A valine, set in a loop just ahead of a beta strand, is the landmark of this site on the bacterial tRNA1(Val) (adenine(37)-N6)-methyltransferase. The binder is a 77-residue minibinder. Nothing here is measured: the structures are computed, and each change in binding is a model's estimate of how well that variant meets the target.

Target sequence: MSRFTFKQFHINQNSCAMKVGTDGILLGAWADVKHCKNILDMGCGTGLLALMLAQRTEENCQIQAVELDPIAAKQAQENINNSVWKNRIQLTQVDIQHFLQTTEQTFDLIVANPPYFEQGIACKNEERELARYTKQSHLNWLEWAATRLSENGRISFVLPYEAGKTLTKSTALFCIKQTNVITKIGKTPQRMLLTFAKQPEVLMQDQLVIYDADNQYTEAFIELTKDFYLKF

Starting binder: QLERKLIFPQGPATVELVVSKIGPRRLRVRVISTARPNPDERSSDSIEVLLEGARSLGVAEKGIAAARETLEELQRR

Structure prediction before any mutation:
């Protein structure tokens, strides 16, 4: 049994193709939940983001979690049912685009840790076409999310660094927060945490370094994630 | 050491604040703008002193309010 234990909840993931990873934890801890009453977790996988956001929000905040894959959706439902927030998280097994087309709900925060094309490209001569297809997929997710975003709502993504840079240049939405994630001090960024809004606002940019030169977690990473990880 | 950059997307000149914490309540703000040949830099415990550079460059009140929130958050840490 594959189980990841946090301070206030557990994730069972023995049936899921996608396992708990740092990207989801970073986004779940980093996203701005201030004043949120309705949250959407797009492509929730094991339910990690939904559970993290439930921990960070008040009793009046309702969280919708959508997942297409029936095995992942079943696992997410079990993880939600085993938590103290089961009454605040609604899981729906559904295609994300279909859900957004049929729901009448709007959301104050929409989060996504969308799938990356990290599996090898089968055709070497088609690497550029696959990369272009991946870019269009992230933009589609952002545009679909925007159709159900409240006027002051936010959309937050975690992406590979270059994909994130490309998304910010391709979207008609306004990037208002960008955190470049550096695995170890001195290295180039590998991930980007992004928040988009419907209206132009001041853009806040910073960096998050996970490990210092001695391979210890930085104070910034510990402060961001301390309410979740059992130990460092 | 936390460092944040605030970029104001509108106005007759670009304005950028680079903000870092240099003591328990002391912040450093470097103001960079195409309207000013040299960056302005201030270090203070006073949020209003730190915002003077952005105000003098015509940053809209909404942008000043966002900057104030960021400075106050950093100062509290």
């Amino acid at each position: 049994m594959s189980r990841f234990t946090f301070k206030q909840f557990h994730i069972n993931q023995n049936s899921c193709a996608m396992k708990v990873g740092t990207d989801g934890i970073l986004l779940g801890a980093w996203a701005d939940v201030k004043h949120c009453k309705n949250i959407l977790d797009m492509g929730c996988g094991t339910g990690l983001l939904a559970l993290m956001l439930a921990q960070r929000t008040e009793e009046n905040c309702q969280i919708q979690a959508v997942e297409l894959d029936p095995i992942a959706a079943k696992q997410a439902q079990e993880n939600i049912n085993n938590s103290v927030w089961k009454n605040r998280i609604q899981l729906t097994q559904v295609d994300i685009q279909h859900f957004l087309q049929t729901t009448e709900q709007t959301f104050d925060l929409i989060v996504a840790n969308p799938p990356y094309f990290e599996q090898g490209i089968a055709c070497k001569n088609e690497e550029r076409e696959l990369a272009r297809y991946t870019k269009q997929s992230h933009l589609n997710w952002l545009e679909w999310a925007a159709t159900r975003l409240s006027e002051n709502g936010r959309i937050s993504f975690v992406l590979p660094y270059e994909a994130g840079k490309t998304l910010t240049k391709s979207t008609a939405l306004f990037c208002i927060k960008q955190t470049n994630v550096i695995t170890k001090i001195g290295k180039t960024p590998q991930r980007m945490l992004l928040t988009f809004a419907k209206q132009p606002e001041v853009l806040m940019q910073d960096q998050l370094v996970i490990y210092d030169a001695d391979n210890q977690y930085t104070e910034a990473f510990i402060e961001l994630t301390k309410d979740f990880y059992l130990k460092f | 050491q936390l460092e944040r950059k605030l970029i104001f997307p509108q106005g007759p000149a670009t304005v950028e604040l680079v903000v870092s914490k240099i003591g328990p309540r002391r912040l450093r703000v470097r103001v960079i703008s195409t309207a000013r040949p040299n960056p302005d830099e201030r270090s203070s415990d006073s949020i209003e002193v730190l915002l003077e550079g952005a105000r003098s460059l015509g940053v809209a009140e909404k942008g000043i309010a966002a900057a104030r929130e960021t400075l106050e958050e950093l100062q509290r840490r």

That valine is the target's Val202, and the binder's Leu6, Phe8 and Ala66 start out against it. The binder's first strand pairs with the target strand that follows, through backbone hydrogen bonds from Lys5 to the target's Gln205 and from Ile7 to its Leu203. All mutations are in the binder, and each trial is compared with the parent sequence, meaning the best design so far.

## Trial 1: R55Y

Q: After the R55Y mutation, does predicted binding go down?

A: Yes, it goes down. Arg55, in the binder's first helix, has no lasting contact with the target, yet with tyrosine there the model cannot place the binder reliably. The contacts do not explain this. The parent sequence stays.

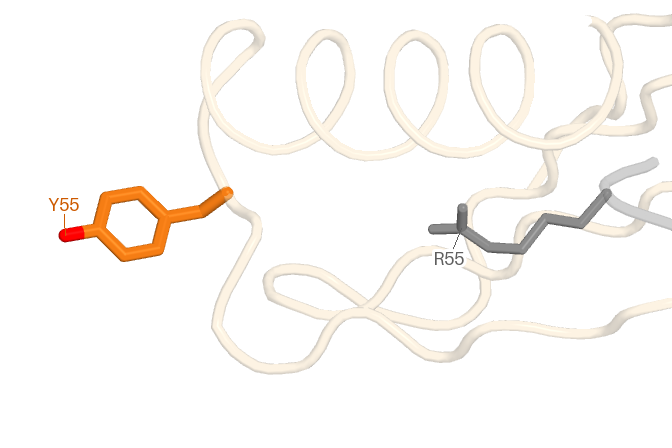
R55Y overlaid on the parent's pose, with no target residue near enough to draw; close-ups show old side chains in gray, new ones in orange and target residues in blue. Throughout, dashed lines are the polar contacts of just the one model drawn; the text goes by what most predictions agree on, which may be fewer bonds.

## Trial 2: S33L/R55Y

Q: True or false: compared with the parent sequence, S33L/R55Y changes predicted binding very little.

A: False; it deteriorates. Ser33, in the binder's third strand, is away from the interface, like Arg55, and the variant has no dependable bound position. Leucine does not rescue R55Y, though its own effect is unknown. Both mutations are dropped.

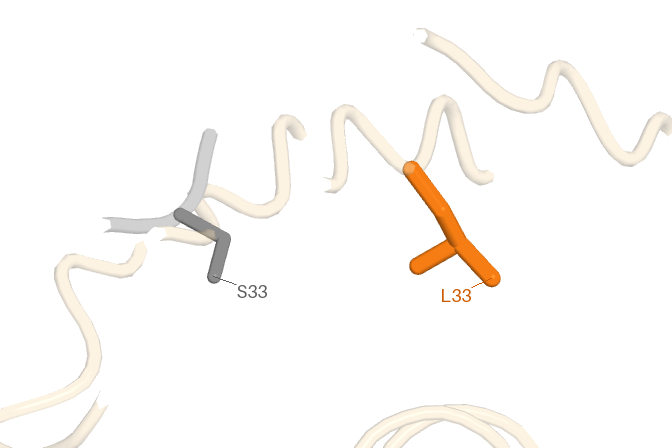
S33L overlaid on the parent's pose, with no target residue in range.

## Trial 3: E3R/R4T

Q: What is E3R/R4T likely to do to binding?

A: Likely diminish it. The binder's Glu3, just before the first strand, only grazes the target's Gln205 and Asp206. Its neighbour Arg4 lies against the target's Met204 and forms a salt bridge with Asp206. The pair reverses one charge and removes another, and the docking becomes uncertain. This trial cannot separate the two effects, and the parent is retained.

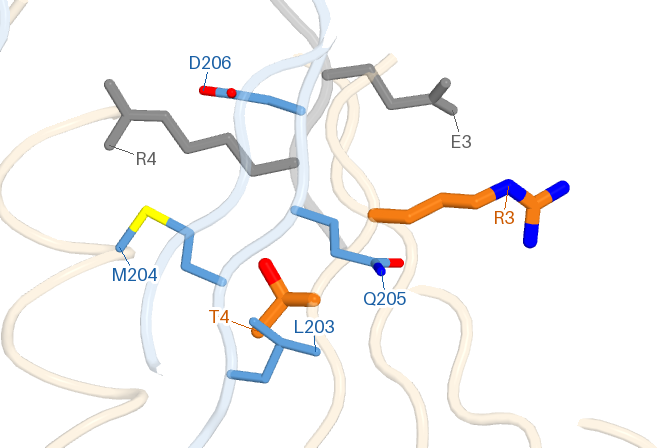
E3R/R4T overlaid on the parent's pose, beside the target's Leu203, Met204, Gln205 and Asp206.

## Trial 4: A54P

Q: Does predicted binding fall after A54P?

A: Yes, it falls. Ala54 sits in the binder's first helix without steadily touching the target, and the proline variant finds no convincing placement. Proline lacks the backbone NH that a helix uses for hydrogen bonding, so it may disturb the binder's own fold. Alanine stays.

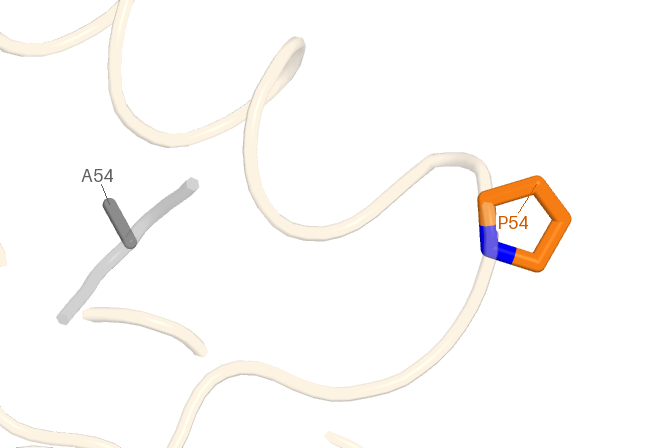
A54P overlaid on the parent's pose, too far from the target for any of its residues to appear.

## Trial 5: K5Y

Q: True or false: K5Y leaves predicted binding much as it is in the parent sequence.

A: False; it worsens. The binder's Lys5 pairs with the target's Gln205 through the backbone. Tyrosine could in principle make the same hydrogen bond, yet the model loses confidence in the complex. The side chain apparently matters too, perhaps through its charge or flexibility. Lysine is kept.

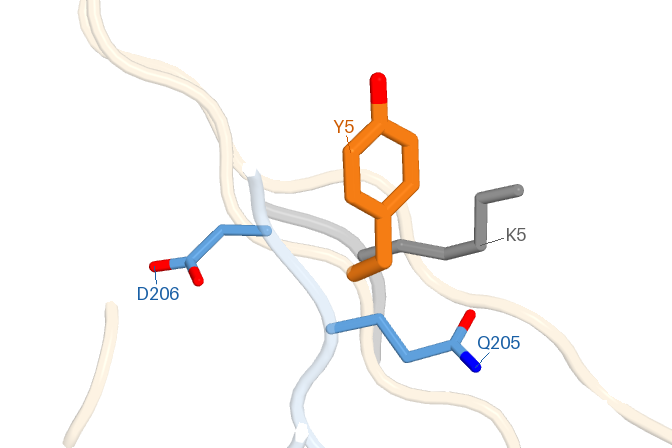
K5Y overlaid on the parent's pose, near the target's Gln205 and Asp206.

## Trial 6: A60S

Q: What effect is A60S likely to have on binding?

A: Likely next to none. Position 60 is in a binder loop, where neither alanine nor serine keeps contact with the target. An added hydroxyl away from the interface seems easy to accommodate, but brings no gain, so the parent stands.

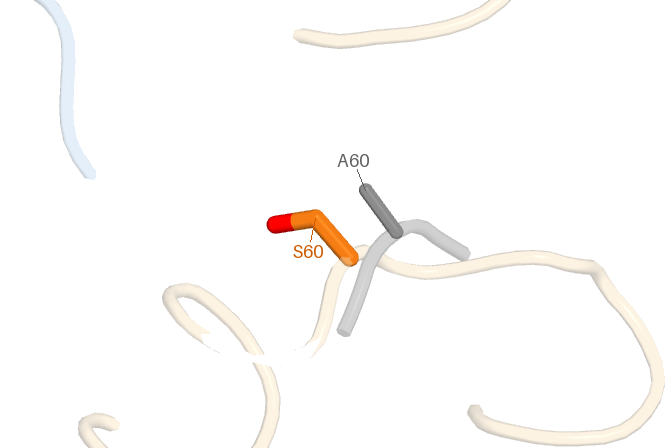
A60S, with no target residue close enough to show.

## Trial 7: L6F

Q: With L6F in place, is binding predicted to weaken?

A: Yes, it is. Leu6, in the binder's first strand, nestles against the target's Val202 and Met204. Phenylalanine is also hydrophobic, but the variant cannot be docked with confidence. A larger, flat ring probably fits poorly between these side chains. Leucine remains.

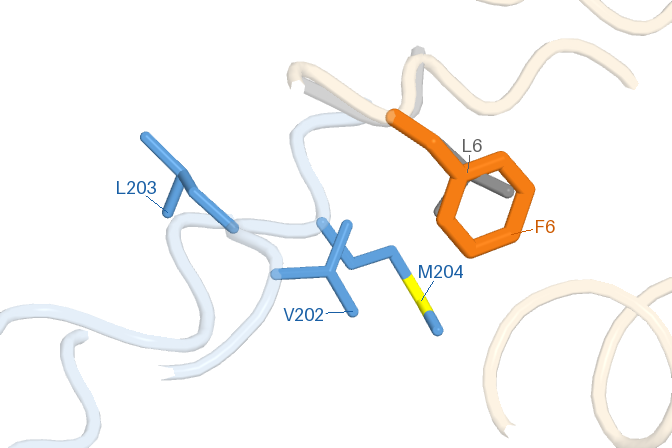
L6F overlaid on the parent's pose, facing the target's Val202, Leu203 and Met204.

## Trial 8: K5I

Q: True or false: relative to the parent sequence, K5I makes little difference to predicted binding.

A: False; it declines. Isoleucine generally suits strands, yet the parent's pairing of Lys5 with the target's Gln205 gives way to an uncertain arrangement. With K5Y, this suggests a preference for a flexible, charged side chain over a bulky, uncharged one, although the contacts do not show why. The mutation is discarded.

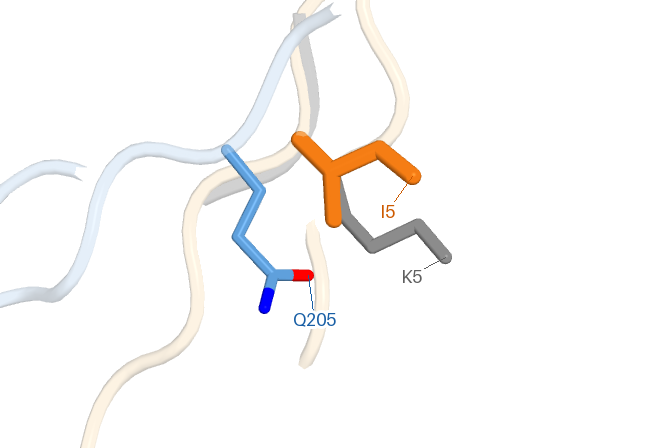
K5I overlaid on the parent's pose, next to the target's Gln205.

## Trial 9: R4T/A60T

Q: What is R4T/A60T likely to do to binding?

A: Likely enhance it. The binder's Thr4 still rests on the target's Met204 and Asp206, so arginine's salt bridge is dispensable in this variant. Threonine favors strands and may steady the pairing. Thr60, like alanine before it, stays clear of the target. Neither mutation is tested alone, so the credit belongs to the pair, though the result hints that E3R was the trouble in trial 3. Both enter the parent sequence.

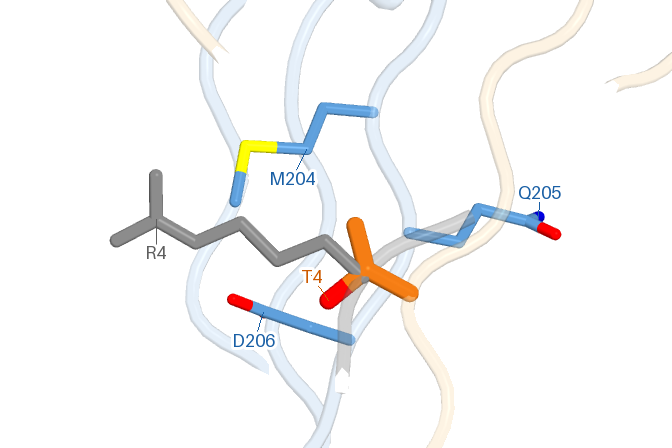
R4T beside the target's Met204, Gln205 and Asp206.

## Trial 10: P9L/A66E

Q: After P9L/A66E, does predicted binding go down?

A: Yes, sharply. In the current parent, Pro9, in the loop after the first strand, leans on the target's Pro200 and Glu201, while Ala66, in the second helix, touches the target's Val202. The variant has no trustworthy pose. Losing proline may loosen the loop, and glutamate may be repelled by Glu201, but the two effects cannot be separated here. Neither mutation is kept.

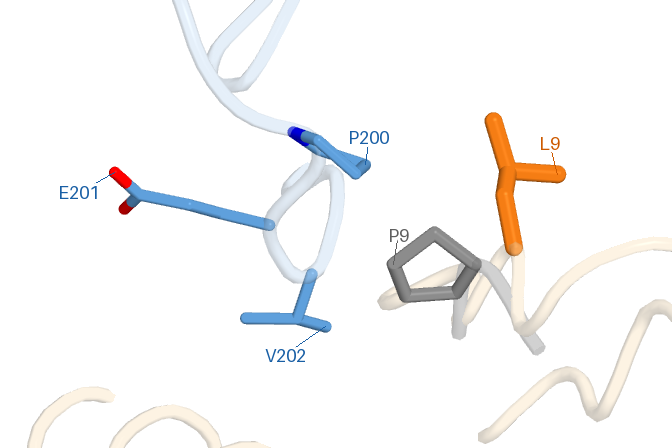
P9L overlaid on the parent's pose, by the target's Pro200, Glu201 and Val202.

## Trial 11: P9Q

Q: True or false: compared with the parent sequence, P9Q hardly alters predicted binding.

A: False; it deteriorates greatly. Replacing the binder's Pro9 is enough by itself to leave the docking unresolved. Its ring probably both shapes the loop and supplies a compact surface for the target's Pro200 and Glu201, which flexible glutamine would not reproduce. Proline stays.

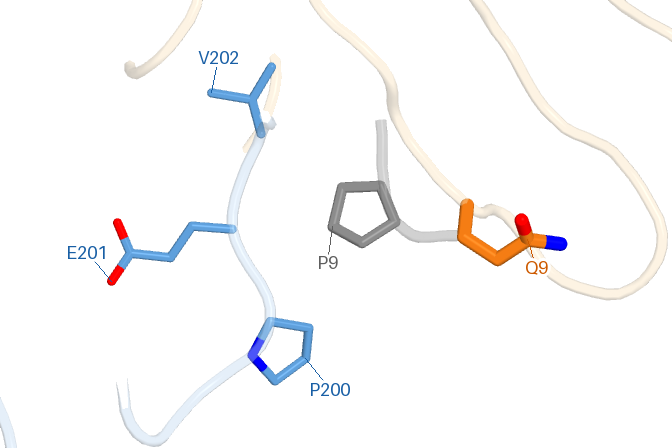
P9Q overlaid on the parent's pose, opposite the target's Pro200, Glu201 and Val202.

## Trial 12: L6I

Q: How is L6I likely to affect binding?

A: Likely diminish it, and by a lot. Isoleucine has the same atoms as leucine but branches closer to the backbone. The parent's packing of Leu6 on the target's Val202 and Met204 is replaced by a pose the model cannot settle. Together with L6F, this suggests that the spot selects for shape as well as hydrophobicity. Leucine is retained.

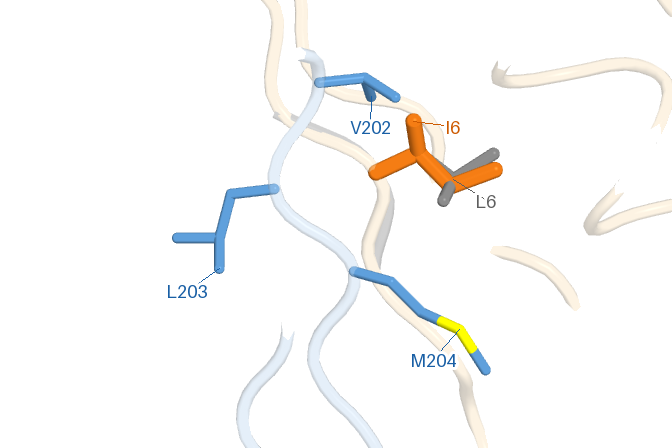
L6I overlaid on the parent's pose, against the target's Val202, Leu203 and Met204.

## Trial 13: G11K

Q: Does G11K lower predicted binding?

A: No, it raises it instead. Position 11 lies in the binder loop beyond Pro9, and neither glycine nor lysine holds a contact with the target, so the contacts offer no explanation. Replacing glycine may restrict the loop's motion, or the positive charge may suit the target's Glu201 from a distance. Lys11 joins the parent sequence.

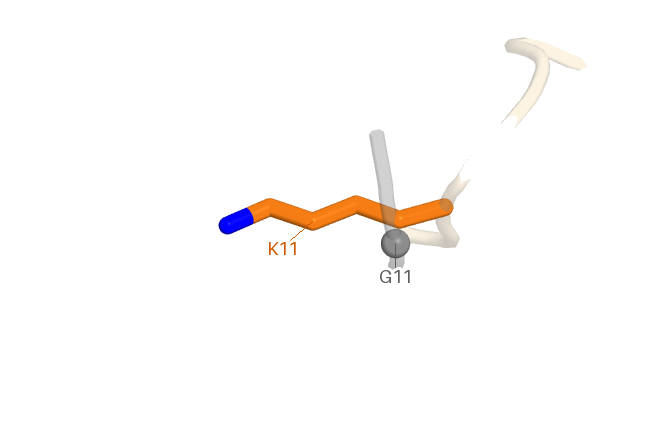
G11K, with no target residue within drawing distance.

## Trial 14: A54P

Q: True or false: in the updated parent sequence, A54P changes predicted binding very little.

A: False; it drops steeply. The binder's Ala54 still has no steady target contact, and proline again leaves the placement in doubt. The mutations gained since trial 4 do not compensate, which fits the idea of a disturbed helix. The parent is unchanged.

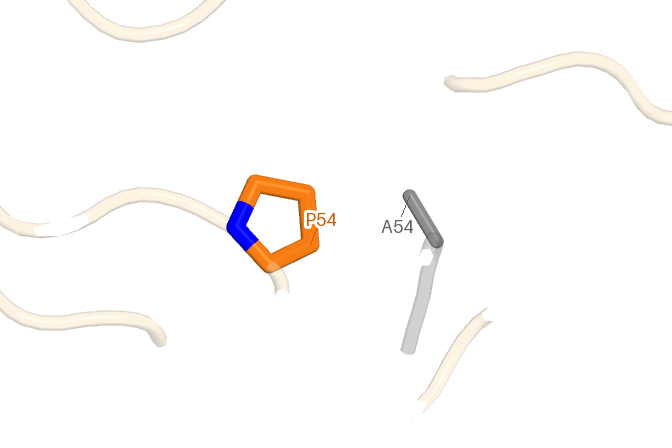
A54P overlaid on the updated parent's pose, with no target residue nearby to draw.

## Trial 15: L74M

Q: What is L74M likely to do to binding?

A: Likely enhance it. Position 74 is near the end of the binder's second helix, and neither side chain engages the target consistently. The cause is not visible in the contacts, though flexible methionine might help the helix pack within the binder. Met74 is carried forward.

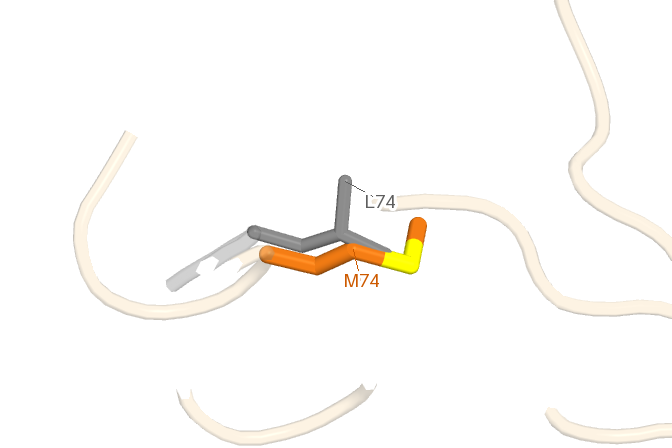
L74M, with no target residue near enough to include.

## Trial 16: L2F/G63Y/A66Q

Q: After L2F/G63Y/A66Q, does predicted binding go down?

A: No, it goes up instead. Near the binder's N-terminus, Leu2 only brushes the target's Gln207 and Val209, whereas Phe2 packs on both and reaches Ile185. In the second helix, Gly63 scarcely meets the target's Val202, while Tyr63 lies against it. Gln66 keeps alanine's contact with Val202, hydrogen-bonds to its backbone and also touches Glu201.

The rings plausibly cover nonpolar surface that smaller residues leave open. Glutamine, unlike the glutamate of trial 10, can donate a hydrogen bond and brings no negative charge toward Glu201. No mutation is isolated, so the gain belongs to the set, and all three are kept.

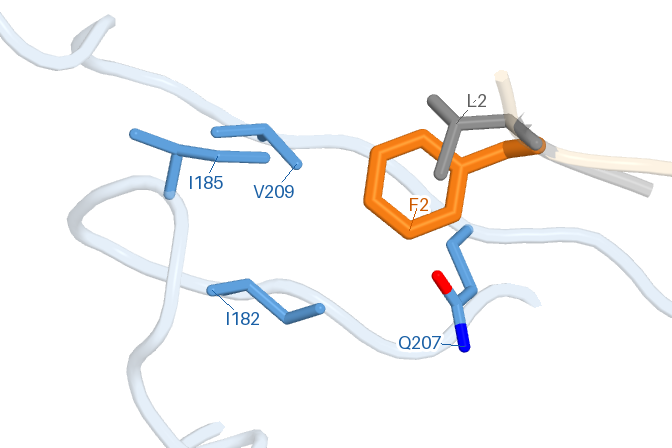
L2F among the target's Ile182, Ile185, Gln207 and Val209.

## The resulting design

The best design overall is that of trial 16, carrying L2F/R4T/G11K/A60T/G63Y/A66Q/L74M. Its modelled interface is confident, and its predicted binding is far better than that of the start.

Final binder: QFETKLIFPQKPATVELVVSKIGPRRLRVRVISTARPNPDERSSDSIEVLLEGARSLGVTEKYIAQARETLEEMQRR

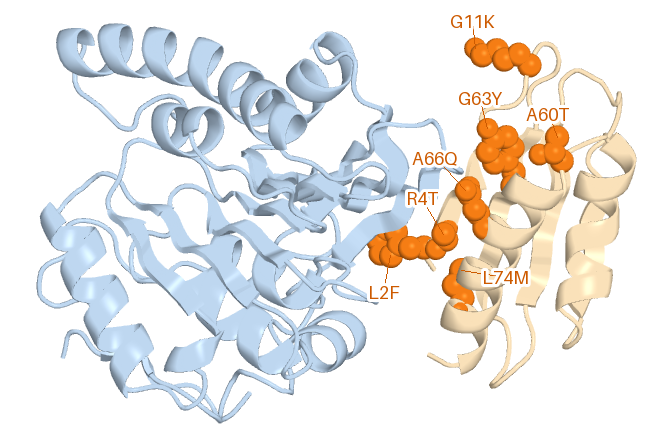
The whole final complex, with the target in pale blue, the binder in pale orange and side chains that differ from the start as orange spheres.

## What the target wants

The predictions favor a binder strand paired with the target's Leu203 and Gln205, here through the backbones of Ile7 and Lys5. Along it, they favor lysine at position 5 and leucine at position 6, fitted against the target's Val202 and Met204. Threonine serves at position 4 without a salt bridge. At the strand's ends, the best model has Phe2 on the target's Ile185, Gln207 and Val209, and Pro9 on its Pro200 and Glu201.

The target's Val202 is the hub, surrounded by the binder's Leu6, Phe8, Tyr63 and Gln66, the last a neutral polar residue that bonds to its backbone. Further along the second helix, Glu69 forms a salt bridge with the target's Lys34 and Thr70 rests on its Met204, though neither position is varied. Away from the interface, Lys11 and Met74 each improve predicted binding.

The predictions disfavor tyrosine or isoleucine at binder position 5, phenylalanine or isoleucine at 6, loss of Pro9, proline at 54 and tyrosine at 55. E3R and A66E are suspect, but appear only alongside other mutations.